Side-chain replacements in a minibinder against restriction endonuclease subunit S

Target, restriction endonuclease subunit S from Gammaproteobacteria (possibly a single domain): MDFFEVNSGGTPSKSNLDYWNNGNIPWIKSESCNNKPIYSANNFITEIGLKESSAKLLKPKTTLIALVGATIFKTAFLEFTATTNQNIASIKSKVPDAISDKFIFYYITNLYNKLKLEMNDYGMLNLTTLRQFKVPIPSIKEQKRIISILDKFDTLTNSLSDGLPKEIALRQKQYEYYRDLLLGFDN

Starting binder, 65 residues: MPEFDELARLPLDIDASRISPSVIASLFPEDGDYPSPFFSNGRERVLIFRLRGDRLRIQVAERRR

The two are predicted to dock like this:
Amino acid sequence: MDFFEVNSGGTPSKSNLDYWNNGNIPWIKSESCNNKPIYSANNFITEIGLKESSAKLLKPKTTLIALVGATIFKTAFLEFTATTNQNIASIKSKVPDAISDKFIFYYITNLYNKLKLEMNDYGMLNLTTLRQFKVPIPSIKEQKRIISILDKFDTLTNSLSDGLPKEIALRQKQYEYYRDLLLGFDN
Amino acid sequence: MPEFDELARLPLDIDASRISPSVIASLFPEDGDYPSPFFSNGRERVLIFRLRGDRLRIQVAERRR
Repeated sequence: MDFFEVNSGGTPSKSNLDYWNNGNIPWIKSESCNNKPIYSANNFITEIGLKESSAKLLKPKTTLIALVGATIFKTAFLEFTATTNQNIASIKSKVPDAISDKFIFYYITNLYNKLKLEMNDYGMLNLTTLRQFKVPIPSIKEQKRIISILDKFDTLTNSLSDGLPKEIALRQKQYEYYRDLLLGFDN
Repeated sequence: MPEFDELARLPLDIDASRISPSVIASLFPEDGDYPSPFFSNGRERVLIFRLRGDRLRIQVAERRR
């Protein structure tokens, strides 16, 4: 992970209303990590709340991953400037010309089922473990080709909003199969 | 495709009429096959989006050994 910036967030003291009242800085909680891009936040902090806490301002195109809770190992792709609570890690390319941030999002998102099985779920992922993840780095051209295909799948599956719940789940399983195949960088 | 075997494990059939026509047109301007070759798990493969009217089929094939 030497090419990736990896951090966790923070929660301003909830007893200090100056950190929360009339805040305009988005603050993301792990419940927003559902393996999809996010475009808005439900919670906000103030400039003082940001300055006087462990919260960190994140740029757009940052991959978020939930470290604990019901959405553990699920991701989000941050499409706006925001902060997060301490239960979310952020991952961003230090070298975007060689490693696309959207590729990071798709690759980390595809690890969900493997992480659920292999880690035997004690309910927590820590930054030390996260920093040890090995992300394959194909050429930027290959990354862009894979992203283009996966964006098509994402568009198609998200456009089937009027289906039955079992039909939607089947389409999601089929999408996950093809995503795993596309991201198979083994020997 | 004589050098490729279709992987029929999970072909995906989508009723394209349930998707916005503009979304379909942006991805697949006309009926036809849209192959995308890739390399995965040591195998040369091709992912094929096939649009025929309101039927969109997605499948993968891999090179025969």

The site was mostly helical. It offered a hydrophobic surface formed by the target's Ile149, Phe153, Leu156, Tyr178, Leu181 and Leu182, with Asp162 and Glu167 making an acidic patch nearby. The binder met it with strands, loops and a helix. All structures and outcomes here were computed, and none was tested by experiment. Each step altered the incumbent, the best design up to that point.

Step 1. Carrying Leu47Arg, the binder formed a weaker predicted interaction than the incumbent. Leu47, on a binder strand, had rested against the target's Phe153 and Tyr178, and the variant could not be placed reliably. A charge was probably ill suited to this aromatic surface. The starting design stayed.

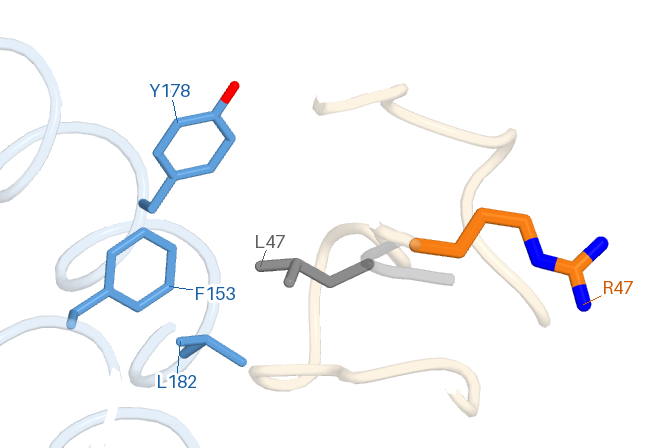
Leu47Arg overlaid on the earlier pose near target Phe153, Tyr178 and Leu182, with the old side chain gray, the new one orange and target residues blue. Dashes in these pictures mark polar contacts in a single prediction; the text goes by what most predictions agree on, which may be fewer bonds.

Step 2. With Pro11Lys and Arg18Tyr, the binder was predicted to grip worse. Both were loop positions: Pro11 had grazed the target's Gln174 and Tyr178, while Arg18 had formed salt bridges with its Asp162 and Glu167. No dependable pose emerged. Losing the positive charge at 18 was a plausible cause, though not an isolated one, and the pair was dropped.

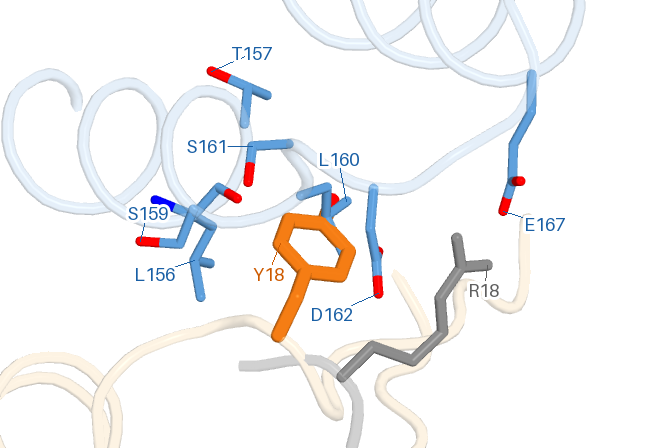
Arg18Tyr overlaid on the earlier pose near target Leu160, Asp162 and Glu167.

Step 3. The binder with Asn41Asp roughly matched the incumbent in predicted binding. Asn41, in a loop, had made a backbone-to-backbone hydrogen bond with the target's Gly184, which required no particular side chain. That might explain the tolerance, but the variant's pose was uncertain. Asn41 was retained.

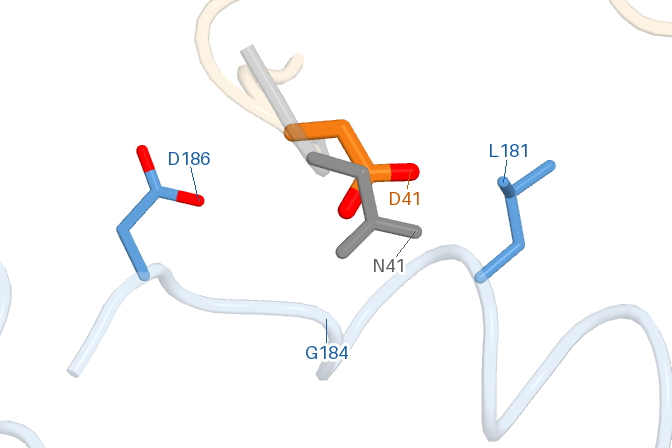
Asn41Asp near target Leu181, Gly184 and Asp186.

Step 4. For Asp13Tyr with Phe28Lys, predicted affinity diminished. The binder's strand residue Asp13 had hydrogen-bonded through its backbone to the target's Arg171, and its loop residue Phe28 had leaned on the target's Leu156. The new pose was unresolved. Lysine may have been a poor neighbour for leucine, but either replacement could have been responsible, and neither was kept.

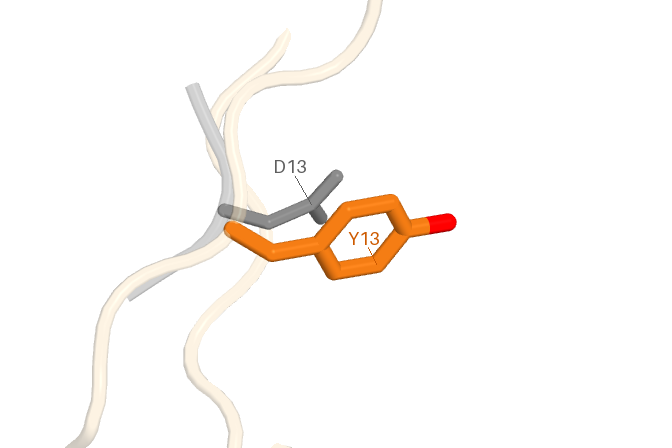
Asp13Tyr overlaid on the earlier pose, with no target residue close enough to draw.

Step 5. Under Leu10His and Leu12Ile, modelled binding was better. In the binder's loop, His10 preserved the backbone hydrogen bond to the target's Tyr178 but gave up leucine's contact with Tyr177. On the adjoining strand, Leu12 had touched the target's Arg171 and Gln174, whereas Ile12 touched Gln174 and Tyr178. Branched isoleucine favours strands and may have fitted the aromatic ring well, although the credit belonged to the pair. This became the incumbent.

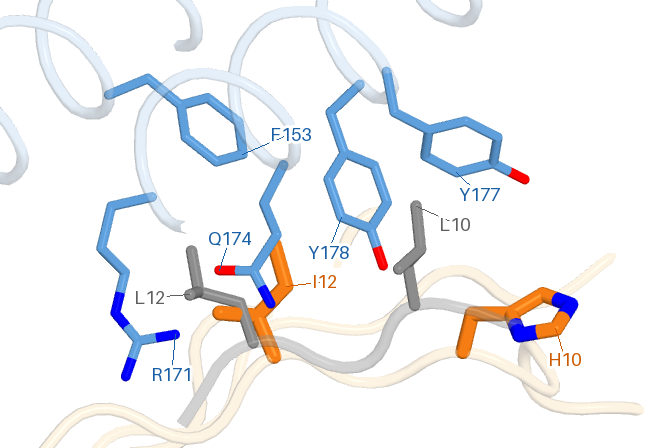
Leu10His and Leu12Ile near target Arg171, Gln174, Tyr177 and Tyr178.

Step 6. For the Arg18Tyr and Ser36Leu variant, predicted affinity declined. The binder's Arg18 had lain against the target's Leu160 and paired with Glu167, and its strand residue Ser36 had contacted the target's Ile149. The variant had no trustworthy placement. Tyrosine's inability to form a salt bridge was again a suspect, leaving the effect of Leu36 unknown. Both were discarded.

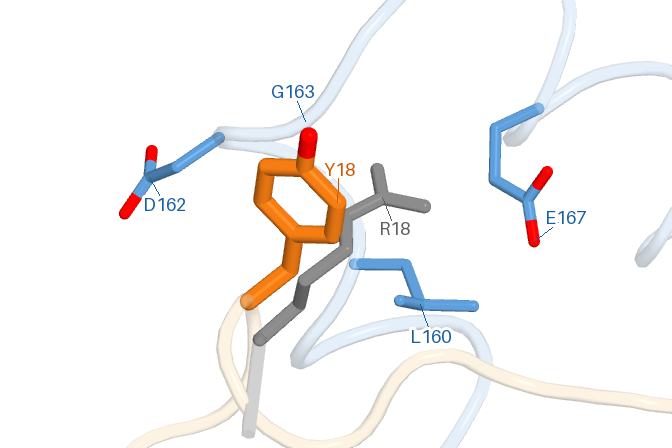
Arg18Tyr near target Leu160, Asp162 and Glu167.

Step 7. Carrying Arg9Glu and Val60Leu, the binder formed a stronger predicted interaction. Loop residue Arg9 had lacked a steady contact, and Glu9 only brushed the target's Tyr178. Strand residue Leu60 met the target's Tyr178 and Leu181 as valine had, perhaps filling the space better. Elsewhere, the binder's Arg18 gained hydrogen bonds to target Ser161 and its Val23 reached Ser159, while its Pro37 lost a backbone bond to target Arg145 and its Arg45 eased off Leu181. Both replacements were carried forward.

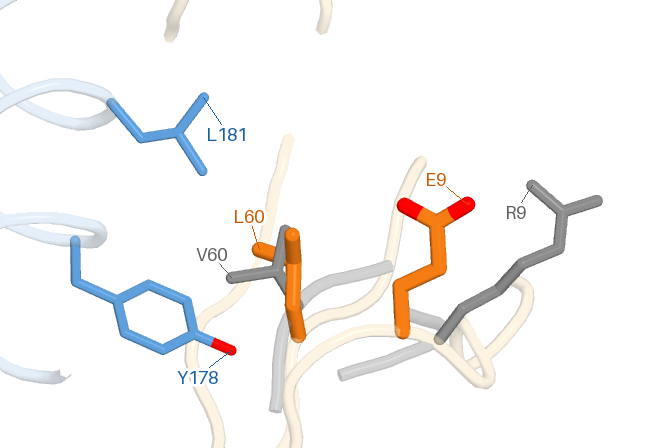
Arg9Glu and Val60Leu near target Tyr178 and Leu181.

Step 8. With Ala8Pro, the binder was predicted to grip far better. Neither residue at this loop position touched the target consistently, so contacts did not explain the gain. Proline restricts the backbone and may have steadied the stretch leading to the binder's His10 and Ile12. Pro8 joined the incumbent.

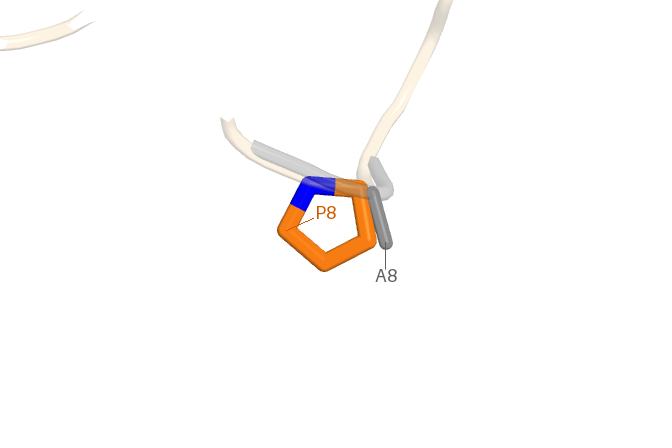
Ala8Pro, with no target residue close enough to draw.

Step 9. The binder with Ser36Asp and Asn41Asp was predicted to underperform the incumbent by a wide margin. Ser36 had by then contacted the target's Ile149 and hydrogen-bonded to Lys152, while Asn41 merely skimmed Gly184. No reliable pose was found. Since Asn41Asp alone had been about neutral in an earlier background, suspicion fell on Asp36, whose charge may have been costly beside the isoleucine despite the nearby lysine. The incumbent stood.

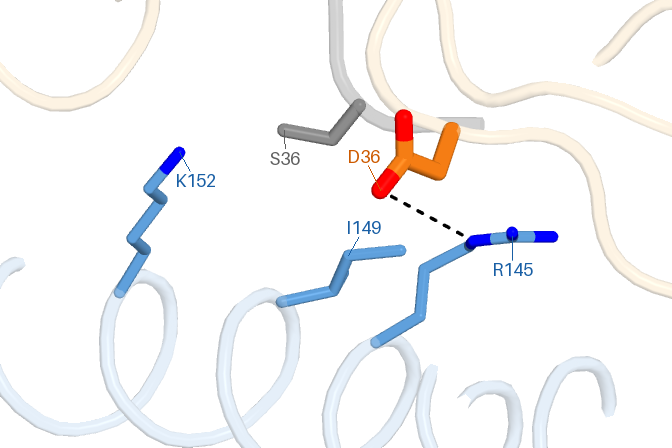
Ser36Asp near target Arg145, Ile149 and Lys152.

Step 10. For Arg45Tyr with Leu56Phe, computed affinity fell sharply. On the binder's strands, Tyr45 made fuller contact with the target's Leu181 than arginine had, and Phe56 stayed against Leu156. However, the binder's Ile19 moved from target Leu160 to Leu156, its Leu27 lost Leu156, and its Phe39 lost a backbone bond to target Glu142. A new contact between binder Val23 and target Thr155 did not compensate. The rings may have displaced their neighbours, and both were dropped.

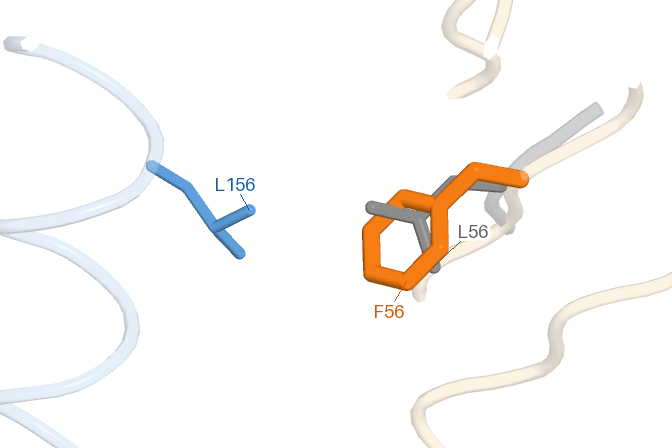
Leu56Phe beside target Leu156.

Step 11. Under Ser36Met and Leu47Val, predicted binding was better. Met36 gave up serine's hydrogen bond but lay along the target's Ser148, Ile149 and Lys152, a surface that plausibly suited a long, flexible, uncharged chain. Val47 kept the target's Tyr178 and exchanged Phe153 for Ile149, remaining nonpolar where arginine had fared poorly. The binder's Ile58 gained contact with Tyr178 as His10 and Leu60 stopped packing there, and its Ile19 left target Leu160. The pair, whose contributions were inseparable, entered the incumbent.

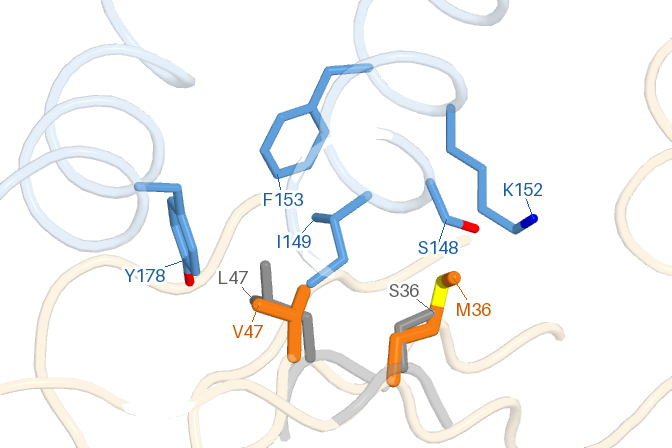
Ser36Met and Leu47Val near target Ser148, Ile149, Lys152, Phe153 and Tyr178.

Step 12. For the Phe49Ile and Leu60Tyr variant, predicted affinity declined steeply. The binder's strand residue Phe49 had spanned the target's Lys152, Phe153 and Leu156, and its Leu60 had met Leu181. The variant's position was indeterminate. Isoleucine may have covered too little at 49, or tyrosine may have crowded a spot that accepted valine and leucine. Neither was adopted.

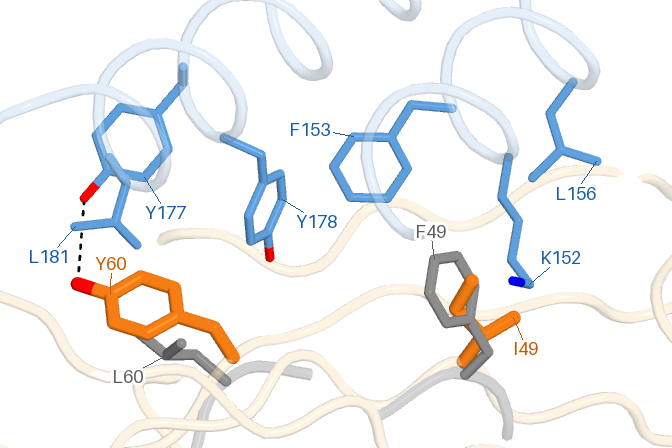
Phe49Ile and Leu60Tyr near target Lys152, Phe153, Leu156, Tyr178 and Leu181.

Step 13. Carrying Phe38Val and Ile58Gln, the binder formed a much weaker predicted interaction. On its strands, Phe38 had bridged the target's Ile149, Leu181 and Leu182, and Ile58 had sat against Phe153 and Tyr178. No convincing pose remained. Shrinking one side chain and making the other polar probably eroded the hydrophobic centre of the interface. The incumbent was unchanged.

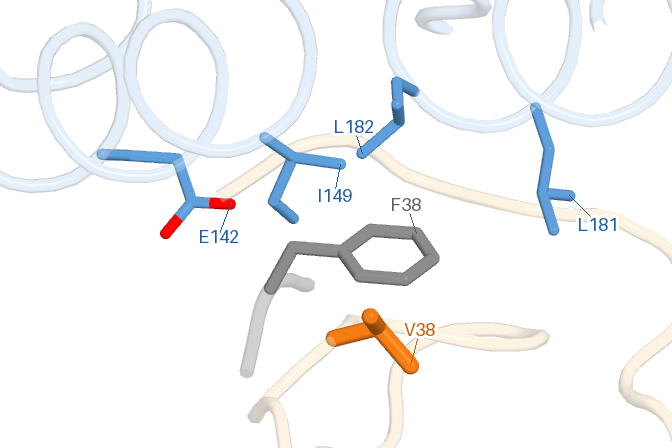
Phe38Val overlaid on the earlier pose near target Ile149, Leu181 and Leu182.

Step 14. With Pro37Ala and Asn41Arg, the binder was predicted to grip far worse. Its strand residue Pro37 had only grazed the target's Arg145 and Ile149, and Asn41 had no persistent partner. The variant could not be positioned with confidence, and such sparse contacts did not account for the loss. Proline may have helped shape the strand bearing Met36 and Phe38. Both replacements were set aside.

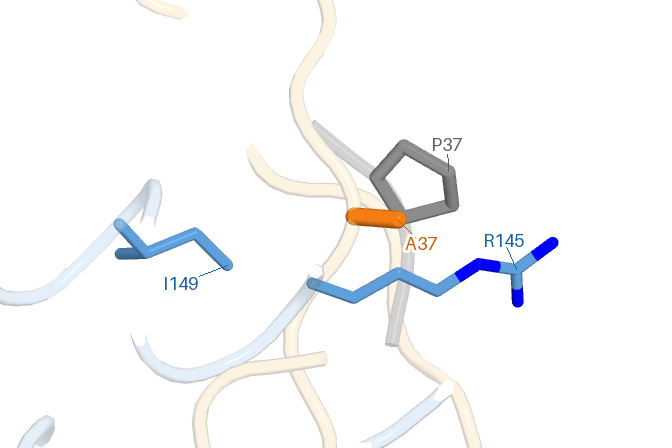
Pro37Ala overlaid on the earlier pose near target Arg145 and Ile149.

Step 15. The binder with Arg18Ile and Phe39Tyr underperformed the incumbent in predicted binding. Ile18 touched the target's Leu160 but lost arginine's hydrogen bonds to Ser161 and salt bridges to Asp162 and Glu167. The binder's Ile19 and Val23 also left target Ser159. Strand residue Tyr39 reproduced phenylalanine's packing and backbone bond with the target's Glu142, which pointed to position 18 as the likelier cause. The pair was not kept.

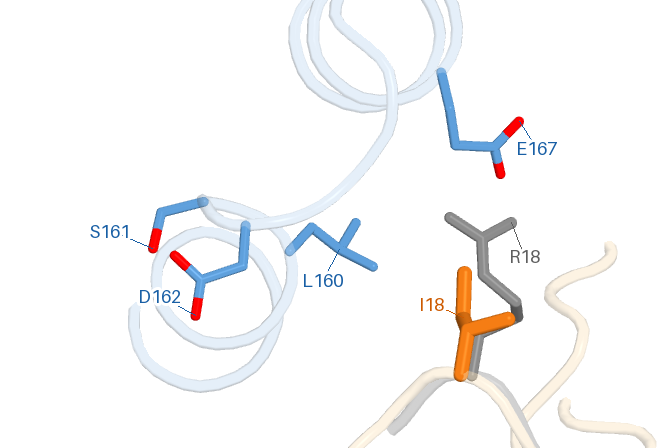
Arg18Ile near target Leu160, Ser161, Asp162 and Glu167.

Step 16. For Leu27Phe, modelled affinity diminished greatly. In the binder's helix, Leu27 had contacted the target's Thr155 and Leu156, and Phe27 added Lys152. The binder's Ile19 and Phe28 reached target Leu156, but its Val23 shifted from Ser159 to Thr155 and its Ile58 lost Tyr178. The larger ring apparently reseated the binder less favourably despite the added contacts. Leu27 stayed.

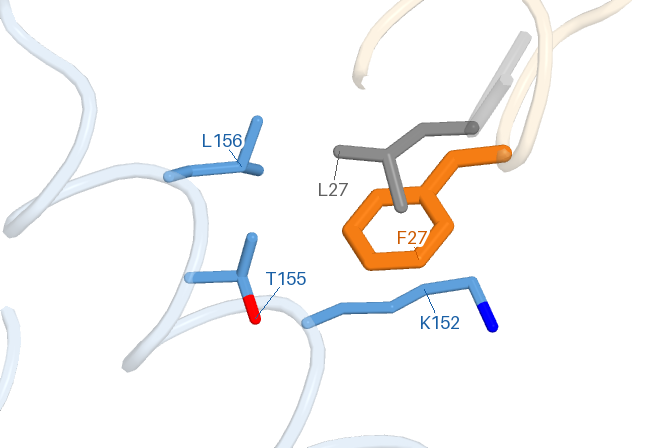
Leu27Phe near target Lys152, Thr155 and Leu156.

Step 17. Under Phe38Leu and Leu60Pro, predicted binding was much worse. The binder's Phe38 had covered the target's Ile149, Leu181 and Leu182, with Leu60 also against Leu181, and the variant yielded no credible pose. Leucine may have underfilled the ring's space, while proline, lacking a backbone NH, could have disrupted its strand. Both were dropped.

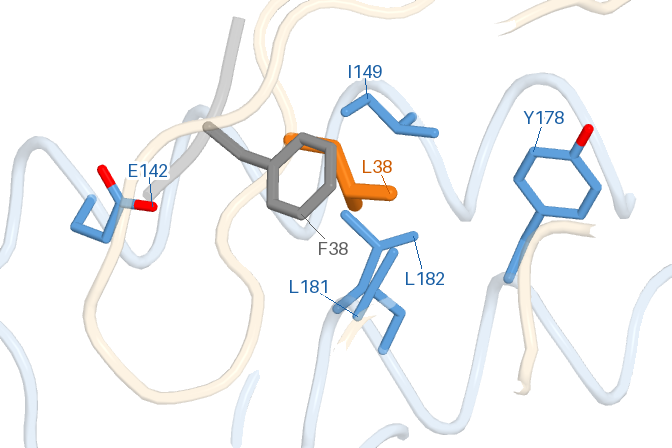
Phe38Leu overlaid on the earlier pose near target Ile149, Leu181 and Leu182.

Step 18. For the Pro11Val and Gln59Val variant, predicted affinity held about steady. The binder's loop position 11 and strand position 59 skimmed the target's Tyr178 before and after, and Val11 also brushed Gln174. The binder's His10 gained packing with Tyr178 and its Ser40 engaged target Leu181, while its Arg18 lost Asp162 and its Ile19 lost Ser159. These shifts may have cancelled, and the incumbent remained.

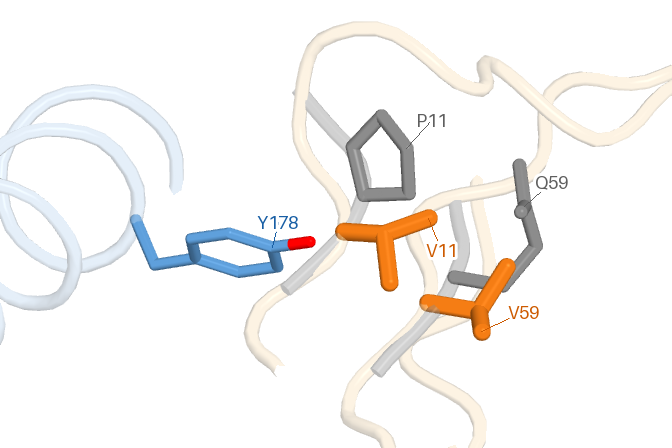
Pro11Val and Gln59Val near target Tyr178.

The best design was that of step 11, carrying Ala8Pro, Arg9Glu, Leu10His, Leu12Ile, Ser36Met, Leu47Val and Val60Leu. Its interface was modelled with confidence, and its predicted binding was far better than that of the start.

Final binder: MPEFDELPEHPIDIDASRISPSVIASLFPEDGDYPMPFFSNGRERVVIFRLRGDRLRIQLAERRR

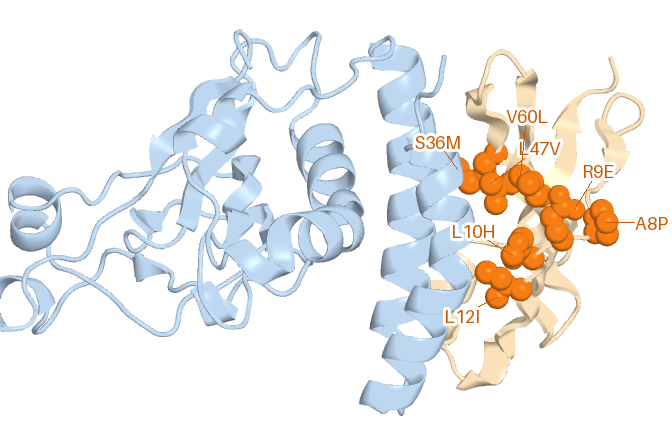
The final complex, with the target pale blue, the binder pale orange and side chains differing from the start as orange spheres.

The predictions favoured a closely fitted hydrophobic face. Binder Phe38 covered target Ile149, Leu181 and Leu182, and binder Phe49 covered Lys152, Phe153 and Leu156. Aliphatic residues surrounded those rings: the binder's Ile12, Val47 and Ile58 at target Tyr178, Leu27 and Leu56 at Leu156, Leu60 at Leu181, and Met36 along Ile149 and Lys152. At the edges, the predictions favoured binder Arg18 facing the acidic patch and proline at position 8, with backbone bonds running from binder His10 and Phe39 to target Tyr178 and Glu142.

The clearest things to avoid, each tested alone, were arginine at binder position 47 and phenylalanine at 27. Paired replacements argued less directly against removing Arg18 or Pro37, shrinking Phe38 or Phe49, placing aspartate at 36 or glutamine at 58, and putting rings at 45, 56 or 60. Extra contacts alone did not ensure better predicted binding.